Reading an antibody interface on an anti-sigma factor antagonist

The target is an anti-sigma factor antagonist from Clostridia, possibly a single domain of the full protein. The binding site spans helices and adjoining loops, where hydrophobic side chains lie among small residues and charges of both signs.

Target sequence: MRLLHKKIGNTLVIRPEGELDMSVAEPFRQGVDQLLEQHPGCDLCLDLEAVSFIDSSGLGVILGRYKKLSATRLKMSICSPRPPVKRILELSGVMRIMPVYDSLEQLAQM

The starting binder is an antibody Fv: VH: QVQLVQSGAEVKKPGSSVKVSCKASGYTISDDATHWVRQAPGQGLEWIGYIFPELDIIEYNQKFKDKATITADESTNTAYMELSSLRSEDTAVYYCARLDIDGSYWGQGTLVTVSS VL: DIQMTQSPSTLSASVGDRVTITCSASSSSGLFHWYQQKPGKAPKLLIYTADYRQSGVPARFSGSGSGTEFTLTISSLQPDDFATYYCHQWDFSRYTFGQGTKVEVK

Predicted structure:
């Protein structure tokens, strides 16, 4: 899975595309982990602007990266979720444990 | 294609234990929760618990906390549920399942009968 | 802790009837689903996130509700719809089924 990415300050921003479901969970997880290894000590933001749907496997990757980053006192956030994905993040409980920003510009002002 | 295949029916005496297996194919068992749900004859569905290996989470319904032990073996892509100290009221069909946001995938069920 | 209460427990109906099943949750958090189960078979997902039909589910099935009160409606009951229906609520910490509603031939 090709993952567009960039840094804003000390935050690695990763932008997956399409549906984050069981068909892509493993390559998505591996891609994020590889980028985190290449950028040690960075916080993580997942930019979900290009994500149309997320299932429990995709949520598991998000939560797994949260747990991994928290173990080293690094932060994780989400930006730009489309309304259907944002509803899933809210009801599943992800928004209770990490910030969700409306836009990437909101993250950059921090 | 996602499939969950369970071990066969078991007949057990009270006080014994049983271990039910659930082999997954079409996905990696570590990447999602595997649930266990039981249904006693003529009764409704009862959620027992789940294991989510990548998150290192095992959660139990409080009712089954001292009855069930849920594990997974990532090398064989198989989840397990062991029931201890079996009693006649534990007679039920036991399902493993992947309970997703927009889908559900269930094993065929395993009948566990507890009788003397 | 979280309780899911369905009403009614049993419902006698005829083909063509409008059927309404309600589910009350003791807590307003979590994703809310409806399942159908026929004798001898595993449950099948009908409605996810309160009001979205699963692929292949006929348009006569609809879900509604939010917070703690949810409804499953079958607009015109068909012979294939005689089954038991379960509501289900989950988040990452809890999964709970209602006690079920059996829809049977009048």
């Amino acid at each position: 899975m090709r993952l567009l990415h960039k840094k804003i300050g000390n935050t690695l921003v990763i932008r997956p595309e399409g549906e984050l479901d069981m068909s892509v969970a493993e390559p998505f997880r591996q891609g994020v982990d590889q980028l985190l290894e290449q950028h040690p000590g960075c916080d993580l933001c997942l930019d979900l602007e290009a994500v149309s749907f997320i299932d429990s496997s995709g949520l598991g990757v998000i939560l797994g990266r949260y747990k991994k980053l928290s173990a080293t006192r690094l932060k994780m956030s989400i930006c730009s979720p489309r309304p259907p994905v944002k509803r899933i993040l809210e009801l599943s409980g992800v928004m209770r444990i990490m910030p969700v920003y409306d836009s990437l510009e909101q993250l950059a002002q921090m | 294609q996602v499939q969950l295949v369970q071990s066969g029916a078991e007949v057990k005496k009270p006080g014994s234990s049983v271990k039910v297996s659930c082999k997954a194919s079409g996905y990696t068992i570590s990447d999602d929760a595997t649930h266990w749900v039981r249904q006693a004859p003529g009764q409704g569905l009862e959620w027992i618990g789940y294991i989510f290996p990548e998150l290192d989470i095992i959660e139990y319904n409080q009712k089954f906390k001292d009855k069930a032990t849920i594990t997974a073996d990532e090398s064989t892509n198989t989840a397990y549920m062991e029931l201890s100290s079996l009693r006649s009221e534990d007679t039920a069909v036991y399902y493993c399942a992947r309970l997703d946001i927009d889908g559900s995938y269930w094993g065929q069920g395993t009948l566990v009968t507890v009788s003397s | 802790d979280i309780q899911m209460t369905q009403s009614p427990s049993t419902l006698s109906a005829s083909v063509g009837d409008r059927v309404t099943i309600t589910c009350s949750a003791s807590s307003s958090s979590g994703l809310f689903h409806w399942y159908q189960q026929k004798p001898g078979k595993a449950p099948k997902l009908l409605i996810y996130t309160a009001d979205y039909r699963q692929s292949g589910v006929p348009a006569r099935f609809s879900g509604s509700g939010s917070g703690t009160e949810f409804t499953l409606t079958i607009s015109s009951l068909q012979p294939d719809d005689f089954a038991t229906y379960y509501c289900h609520q989950w988040d990452f910490s809890r999964y709970t089924f209602g006690q079920g509603t059996k829809v049977e031939v009048k």

Residues are numbered sequentially along each chain. Binder residues are marked heavy or light, and their partners belong to the target. Every structure and every effect on binding described here is computed, and none is measured. Each mutant is made from the running best and compared with it, beginning with the starting Fv.

1. What does light A50K do in CDR-L2, where the alanine only grazes target R87? Prediction: The change is deleterious. The mutant has no reliable bound structure, so its contacts are unknown. A long, positive lysine beside an arginine may bring both repulsion and crowding.

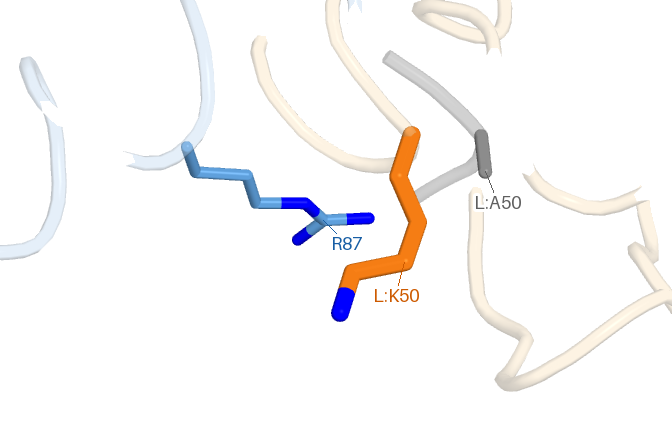
Light A50K is shown near target R87, with the old side chain gray, the new one orange and the target's residues blue. The close-ups each come from a single predicted structure, whose polar contacts are dashed; only those that persist from model to model count as bonds in the text.

2. Heavy D56 in CDR-H2 forms a salt bridge with target K67. How does heavy D56E fare, with the same charge and one more methylene? Prediction: The longer acid is damaging, and the model cannot place the antibody with confidence. The bridge may depend on reach as well as charge, with glutamate overshooting the position that aspartate occupies.

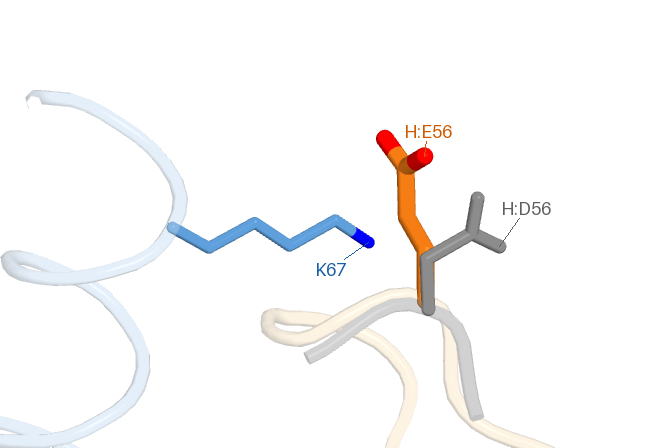
Heavy D56E, laid onto the earlier design's pose, is shown with target K67.

3. Heavy F52 in CDR-H2 rests against target G60. What follows from heavy F52Q? Prediction: Glutamine is harmful here, leaving the binding arrangement uncertain. A glycine in a helix exposes a flat patch of backbone, which an aromatic ring probably covers better than a flexible, polar amide can.

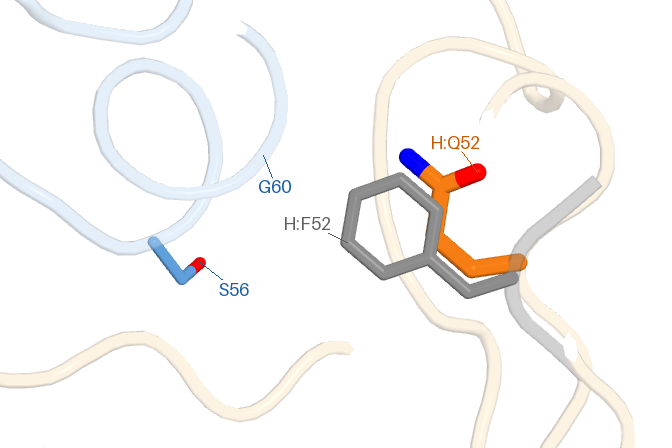
Heavy F52Q, overlaid on the earlier pose, appears with target S56 and G60.

4. Light G30 in CDR-L1 makes only glancing contact with target L91. What is the effect of placing a hydrophobic side chain there with light G30I? Prediction: The effect is deleterious, and no dependable complex emerges. There may be too little room for isoleucine, or the loop may need a backbone shape that favors glycine.

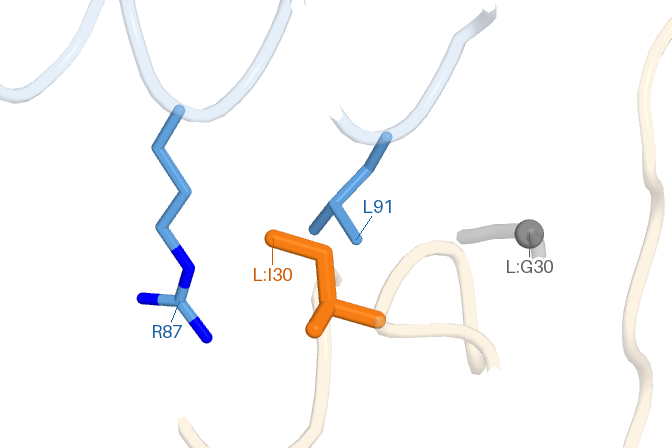
Light G30I is superimposed on the earlier pose beside target R87 and L91.

5. Light D91 in CDR-L3 lies against target S92 and pairs with R96. How does light D91L compare? Prediction: Leucine proves damaging in the model, which settles on no convincing pose. The likely cost is that R96 loses its acidic partner and receives nothing in return.

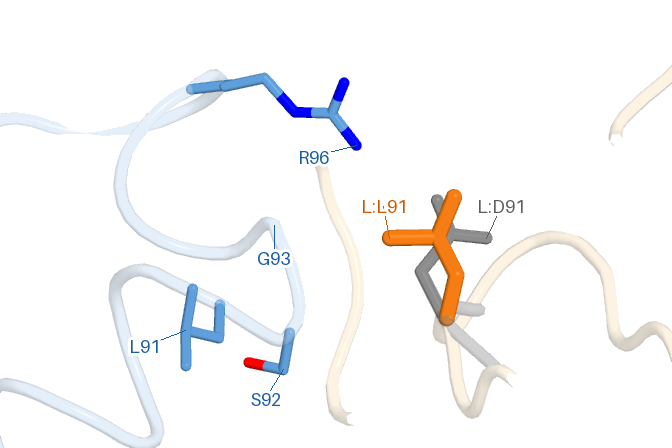
Light D91L is shown among target L91, S92, G93 and R96.

6. Heavy I101 in CDR-H3 contacts both target D55 and I88. With one neighbor acidic and the other hydrophobic, what does heavy I101R do? Prediction: The change is harmful, and the mutant's placement is unresolved. Arginine could in principle pair with D55, but compact nonpolar packing against I88 seems to matter more.

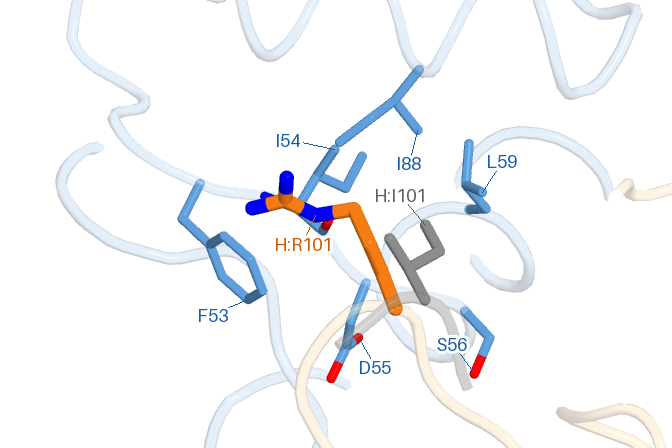
Heavy I101R is shown with target F53, I54, D55, S56, L59 and I88.

7. What happens with heavy Y27H/D32E/D100E? In CDR-H1, heavy Y27 brushes target M22, while heavy D32 packs against S56 and hydrogen bonds to S56 and S57. In CDR-H3, heavy D100 lies against S56 and the like-charged D55, and hydrogen bonds to the side chain and backbone of S56. Prediction: The combination is deleterious and yields no trustworthy structure. Longer acids might disturb the short hydrogen bonds to the serines, but no single change can be blamed.

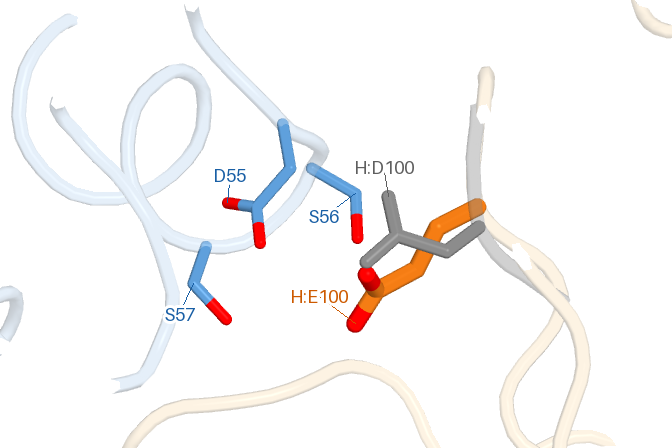
Heavy D100E, placed on the earlier pose, is shown with target D55, S56 and S57.

8. Light G30, just within reach of target L91, can also be exchanged for a polar residue. How does light G30N fare? Prediction: Asparagine is damaging, with no well-defined binding mode. Since polar and hydrophobic replacements both lose, limited space or a need for glycine's flexibility is a likelier explanation than polarity.

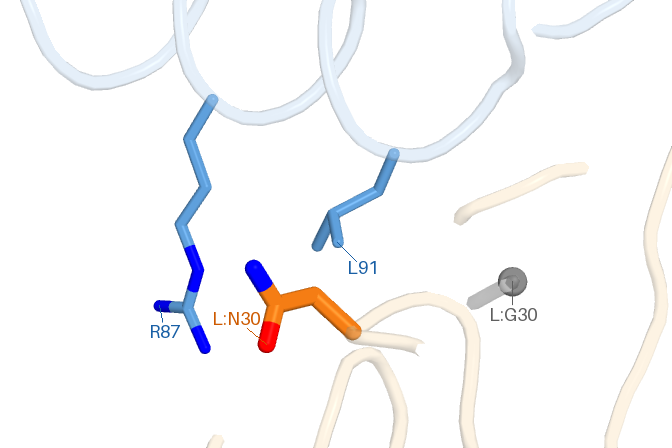
Light G30N is laid onto the earlier pose next to target R87 and L91.

9. Light D91Y puts a ring and a hydroxyl where aspartate meets target S92 and bridges to R96. What results? Prediction: Tyrosine is harmful, and the modelled complex is too uncertain to read. Like leucine, it adds bulk and leaves R96 without a countercharge, either of which could explain the loss.

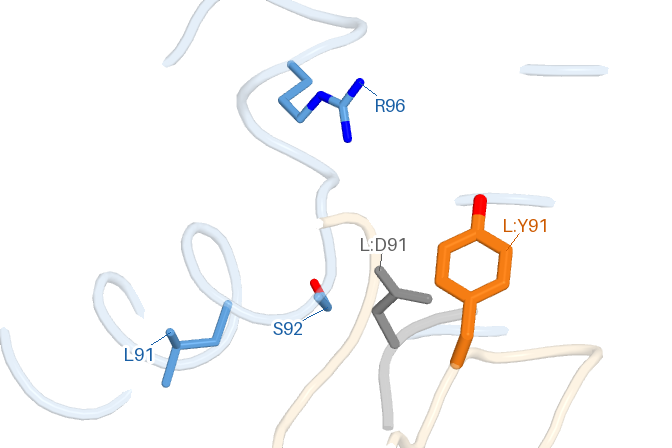
Light D91Y appears with target L91, S92 and R96.

10. Heavy L55 in CDR-H2 packs against target L63 and makes a backbone hydrogen bond with K67. What does heavy L55T do? Prediction: Shortening this side chain is deleterious, and no clear pose is found. Threonine retains the backbone groups but probably cannot reproduce the contact between the leucines.

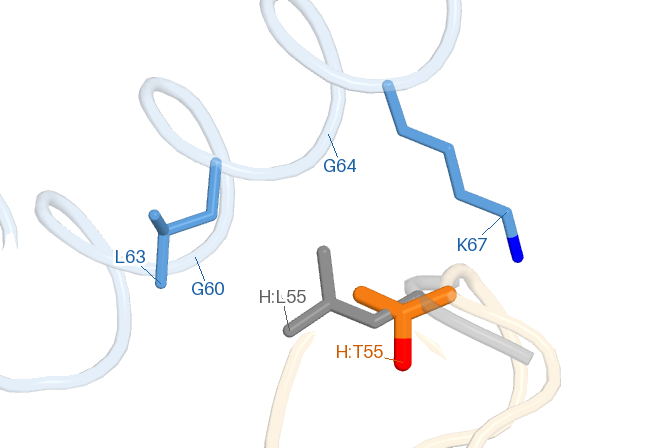
Heavy L55T, overlaid on the earlier pose, is shown with target G60, L63, G64 and K67.

11. Light D51 in CDR-L2 forms a salt bridge with target R87. What comes of light D51T? Prediction: The change is damaging, and the antibody's position becomes doubtful. A neutral threonine cannot keep the charge pair, which may help to orient this version of the binder. The starting Fv is still the running best.

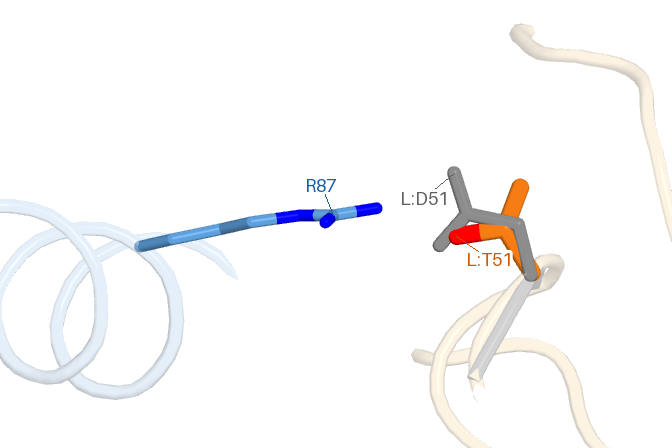
Light D51T is superimposed on the earlier pose near target R87.

12. Heavy D102 in CDR-H3 lies against target F53. What happens when heavy D102G removes the side chain? Prediction: The change is beneficial, and this mutant becomes the running best. Glycine hardly contacts F53, but heavy Y27 now packs against target M22, and light L31 against I88. The aspartate may have been a liability beside an aromatic ring and near the target's acidic loops, so that removing it lets the antibody settle closer.

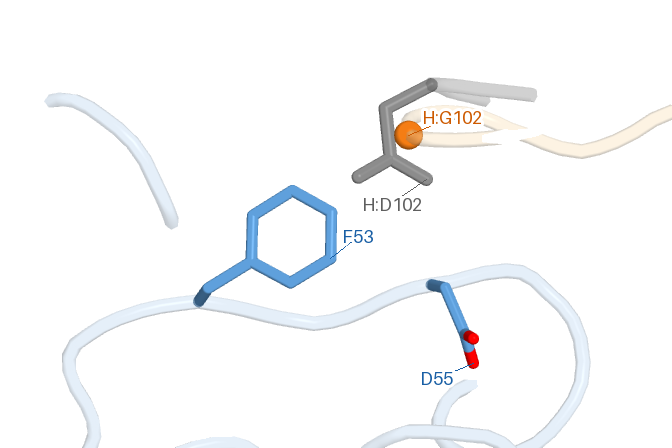
Heavy D102G is shown with target F53 and D55.

13. Heavy T28 in CDR-H1 only skims target E26. How does heavy T28R fare? Prediction: Arginine is advantageous and is carried forward. It packs against E26 and forms a salt bridge with it, which apparently outweighs its closeness to the positive R29. Heavy D31 also gains contact with target A25 and a backbone hydrogen bond with S57, while light F92 trades contact with S92 for S56.

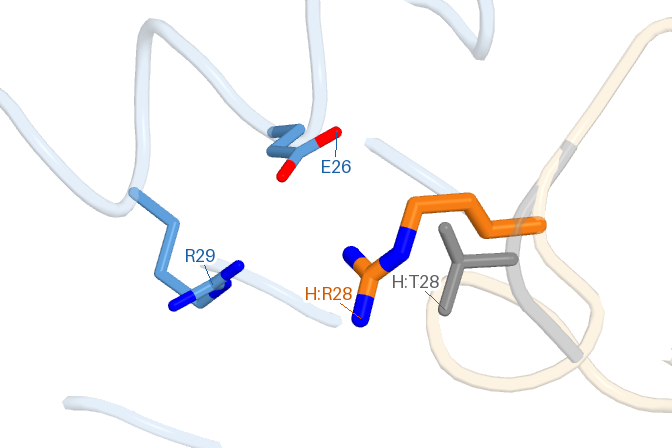
Heavy T28R is shown with target E26 and R29.

14. Heavy G102 has only a marginal contact with target F53. What does heavy G102R do? Prediction: The change is strongly beneficial and gives a new running best. Arginine lies against F53 and bridges to target E19, although hydrogen bonds from heavy D31, D32 and R98 to S57 are lost. The order at this position, aspartate below glycine below arginine, suggests that the region rewards positive charge on a side chain long enough to pack along the ring.

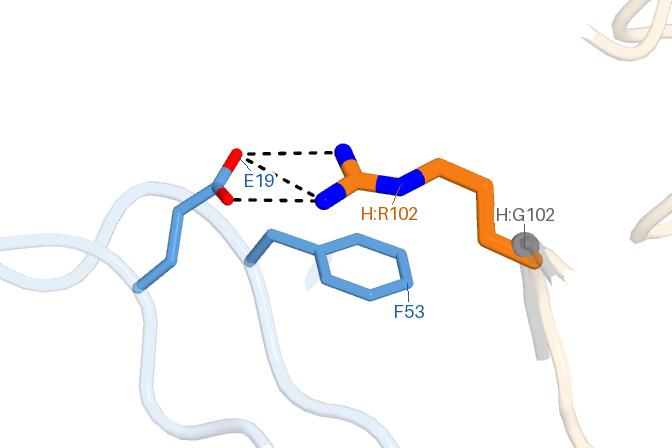
Heavy G102R is shown with target E19 and F53.

15. What is the result of heavy D31R together with light S29E/D91N? Heavy D31 touches target A25 and sits near the like-charged E26. Light S29 in CDR-L1 grazes L91 and R96, while light D91 contacts S92 and bridges to R96. Prediction: Together the changes are helpful, and all are kept. Heavy R31 takes over the E26 bridge from heavy R28 and packs against target R29 despite their shared charge. Light E29 now pairs with R96, and light N91 stays against S92. Heavy R102 adds a bridge to D21, and heavy I101 gains backbone hydrogen bonds with D55 and S56. No change can be credited alone, but a replacement partner for R96 and asparagine's modest size may explain why light D91 can be given up here.

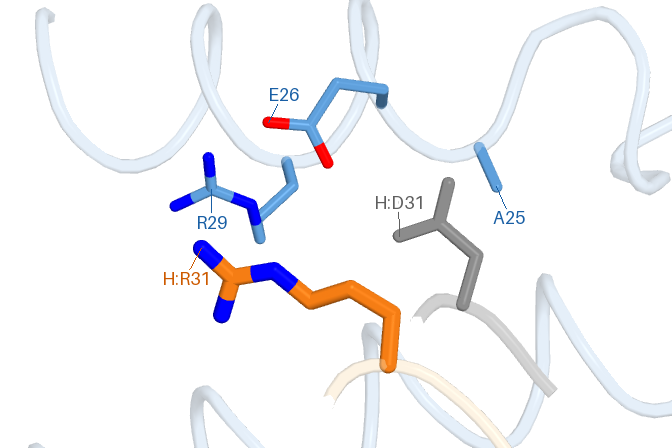
Heavy D31R is shown with target A25, E26 and R29.

16. Heavy E54 in CDR-H2 forms a salt bridge with target R65. What does heavy E54Q do, keeping the shape without the charge? Prediction: The change is severely harmful and is dropped. Glutamine only brushes R29, R65 and K67. Heavy R31 loses its packing against R29, and heavy I101 its backbone hydrogen bonds. Hydrogen bonds return from heavy D32 to S56 and S57 and from heavy R98 to S57, but do not compensate. The negative charge appears to anchor this loop against a basic patch.

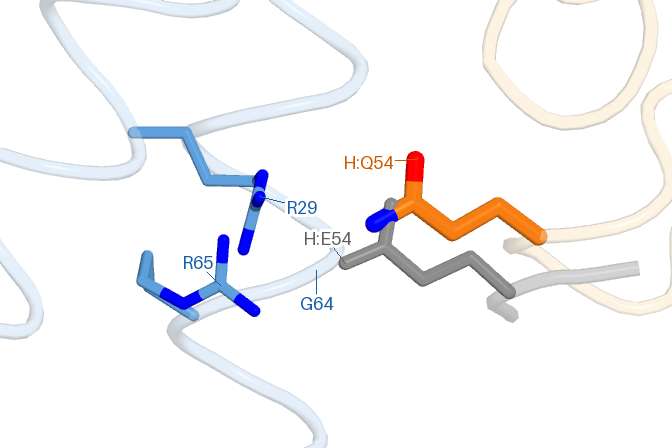
Heavy E54Q is shown with target R29, G64 and R65.

The best design overall is mutant 15, which carries heavy T28R/D31R/D102R and light S29E/D91N. Its interface is modelled with confidence, and it is predicted to bind far better than the starting Fv.

Final sequence: VH: QVQLVQSGAEVKKPGSSVKVSCKASGYRISRDATHWVRQAPGQGLEWIGYIFPELDIIEYNQKFKDKATITADESTNTAYMELSSLRSEDTAVYYCARLDIRGSYWGQGTLVTVSS VL: DIQMTQSPSTLSASVGDRVTITCSASSSEGLFHWYQQKPGKAPKLLIYTADYRQSGVPARFSGSGSGTEFTLTISSLQPDDFATYYCHQWNFSRYTFGQGTKVEVK

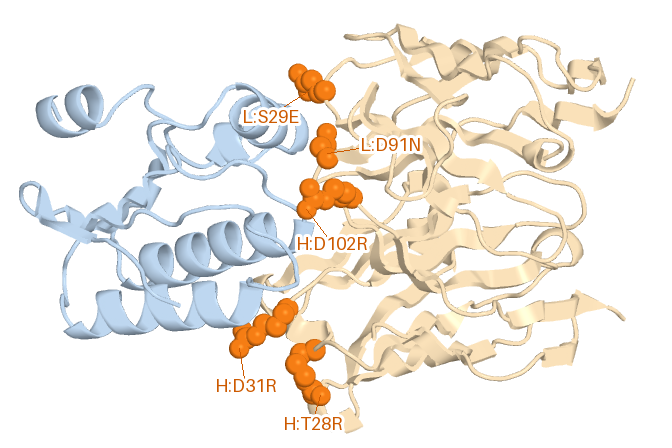
The whole final complex is shown with the target pale blue, the binder pale orange and the side chains that differ from the start as orange spheres.

What does this target want from a binder? The predictions favor charges matched to each part of the site. Arginine at heavy 102 reaches target E19 and D21 while lying on F53, and an arginine in CDR-H1, finally at heavy 31, meets E26. The target's basic residues call for acids: heavy E54 for R65, the short heavy D56 for K67, and light E29 or D91 for R96. Light D51 is also worth retaining, although its bridge to R87 is absent from the final model.

Between these charges, the predictions favor nonpolar packing, with aromatic heavy F52 over target G60, heavy L55 against L63, and heavy I101 against F53 and I88. Light L31 and F92 cover the patch formed by L59, L63, I88, L91 and S92, and heavy V2 and R98 rest on M22, though these positions are never varied.

The predictions argue against neutralizing heavy E54, lengthening heavy D56, putting an acid at heavy 102 or lysine at light 50, and making heavy 52, 55 or 101 polar. Light 30 seems best left as glycine, and light 91 small and polar. Hydrogen bonds to target S57 appear expendable, and worth trading for a well-placed salt bridge.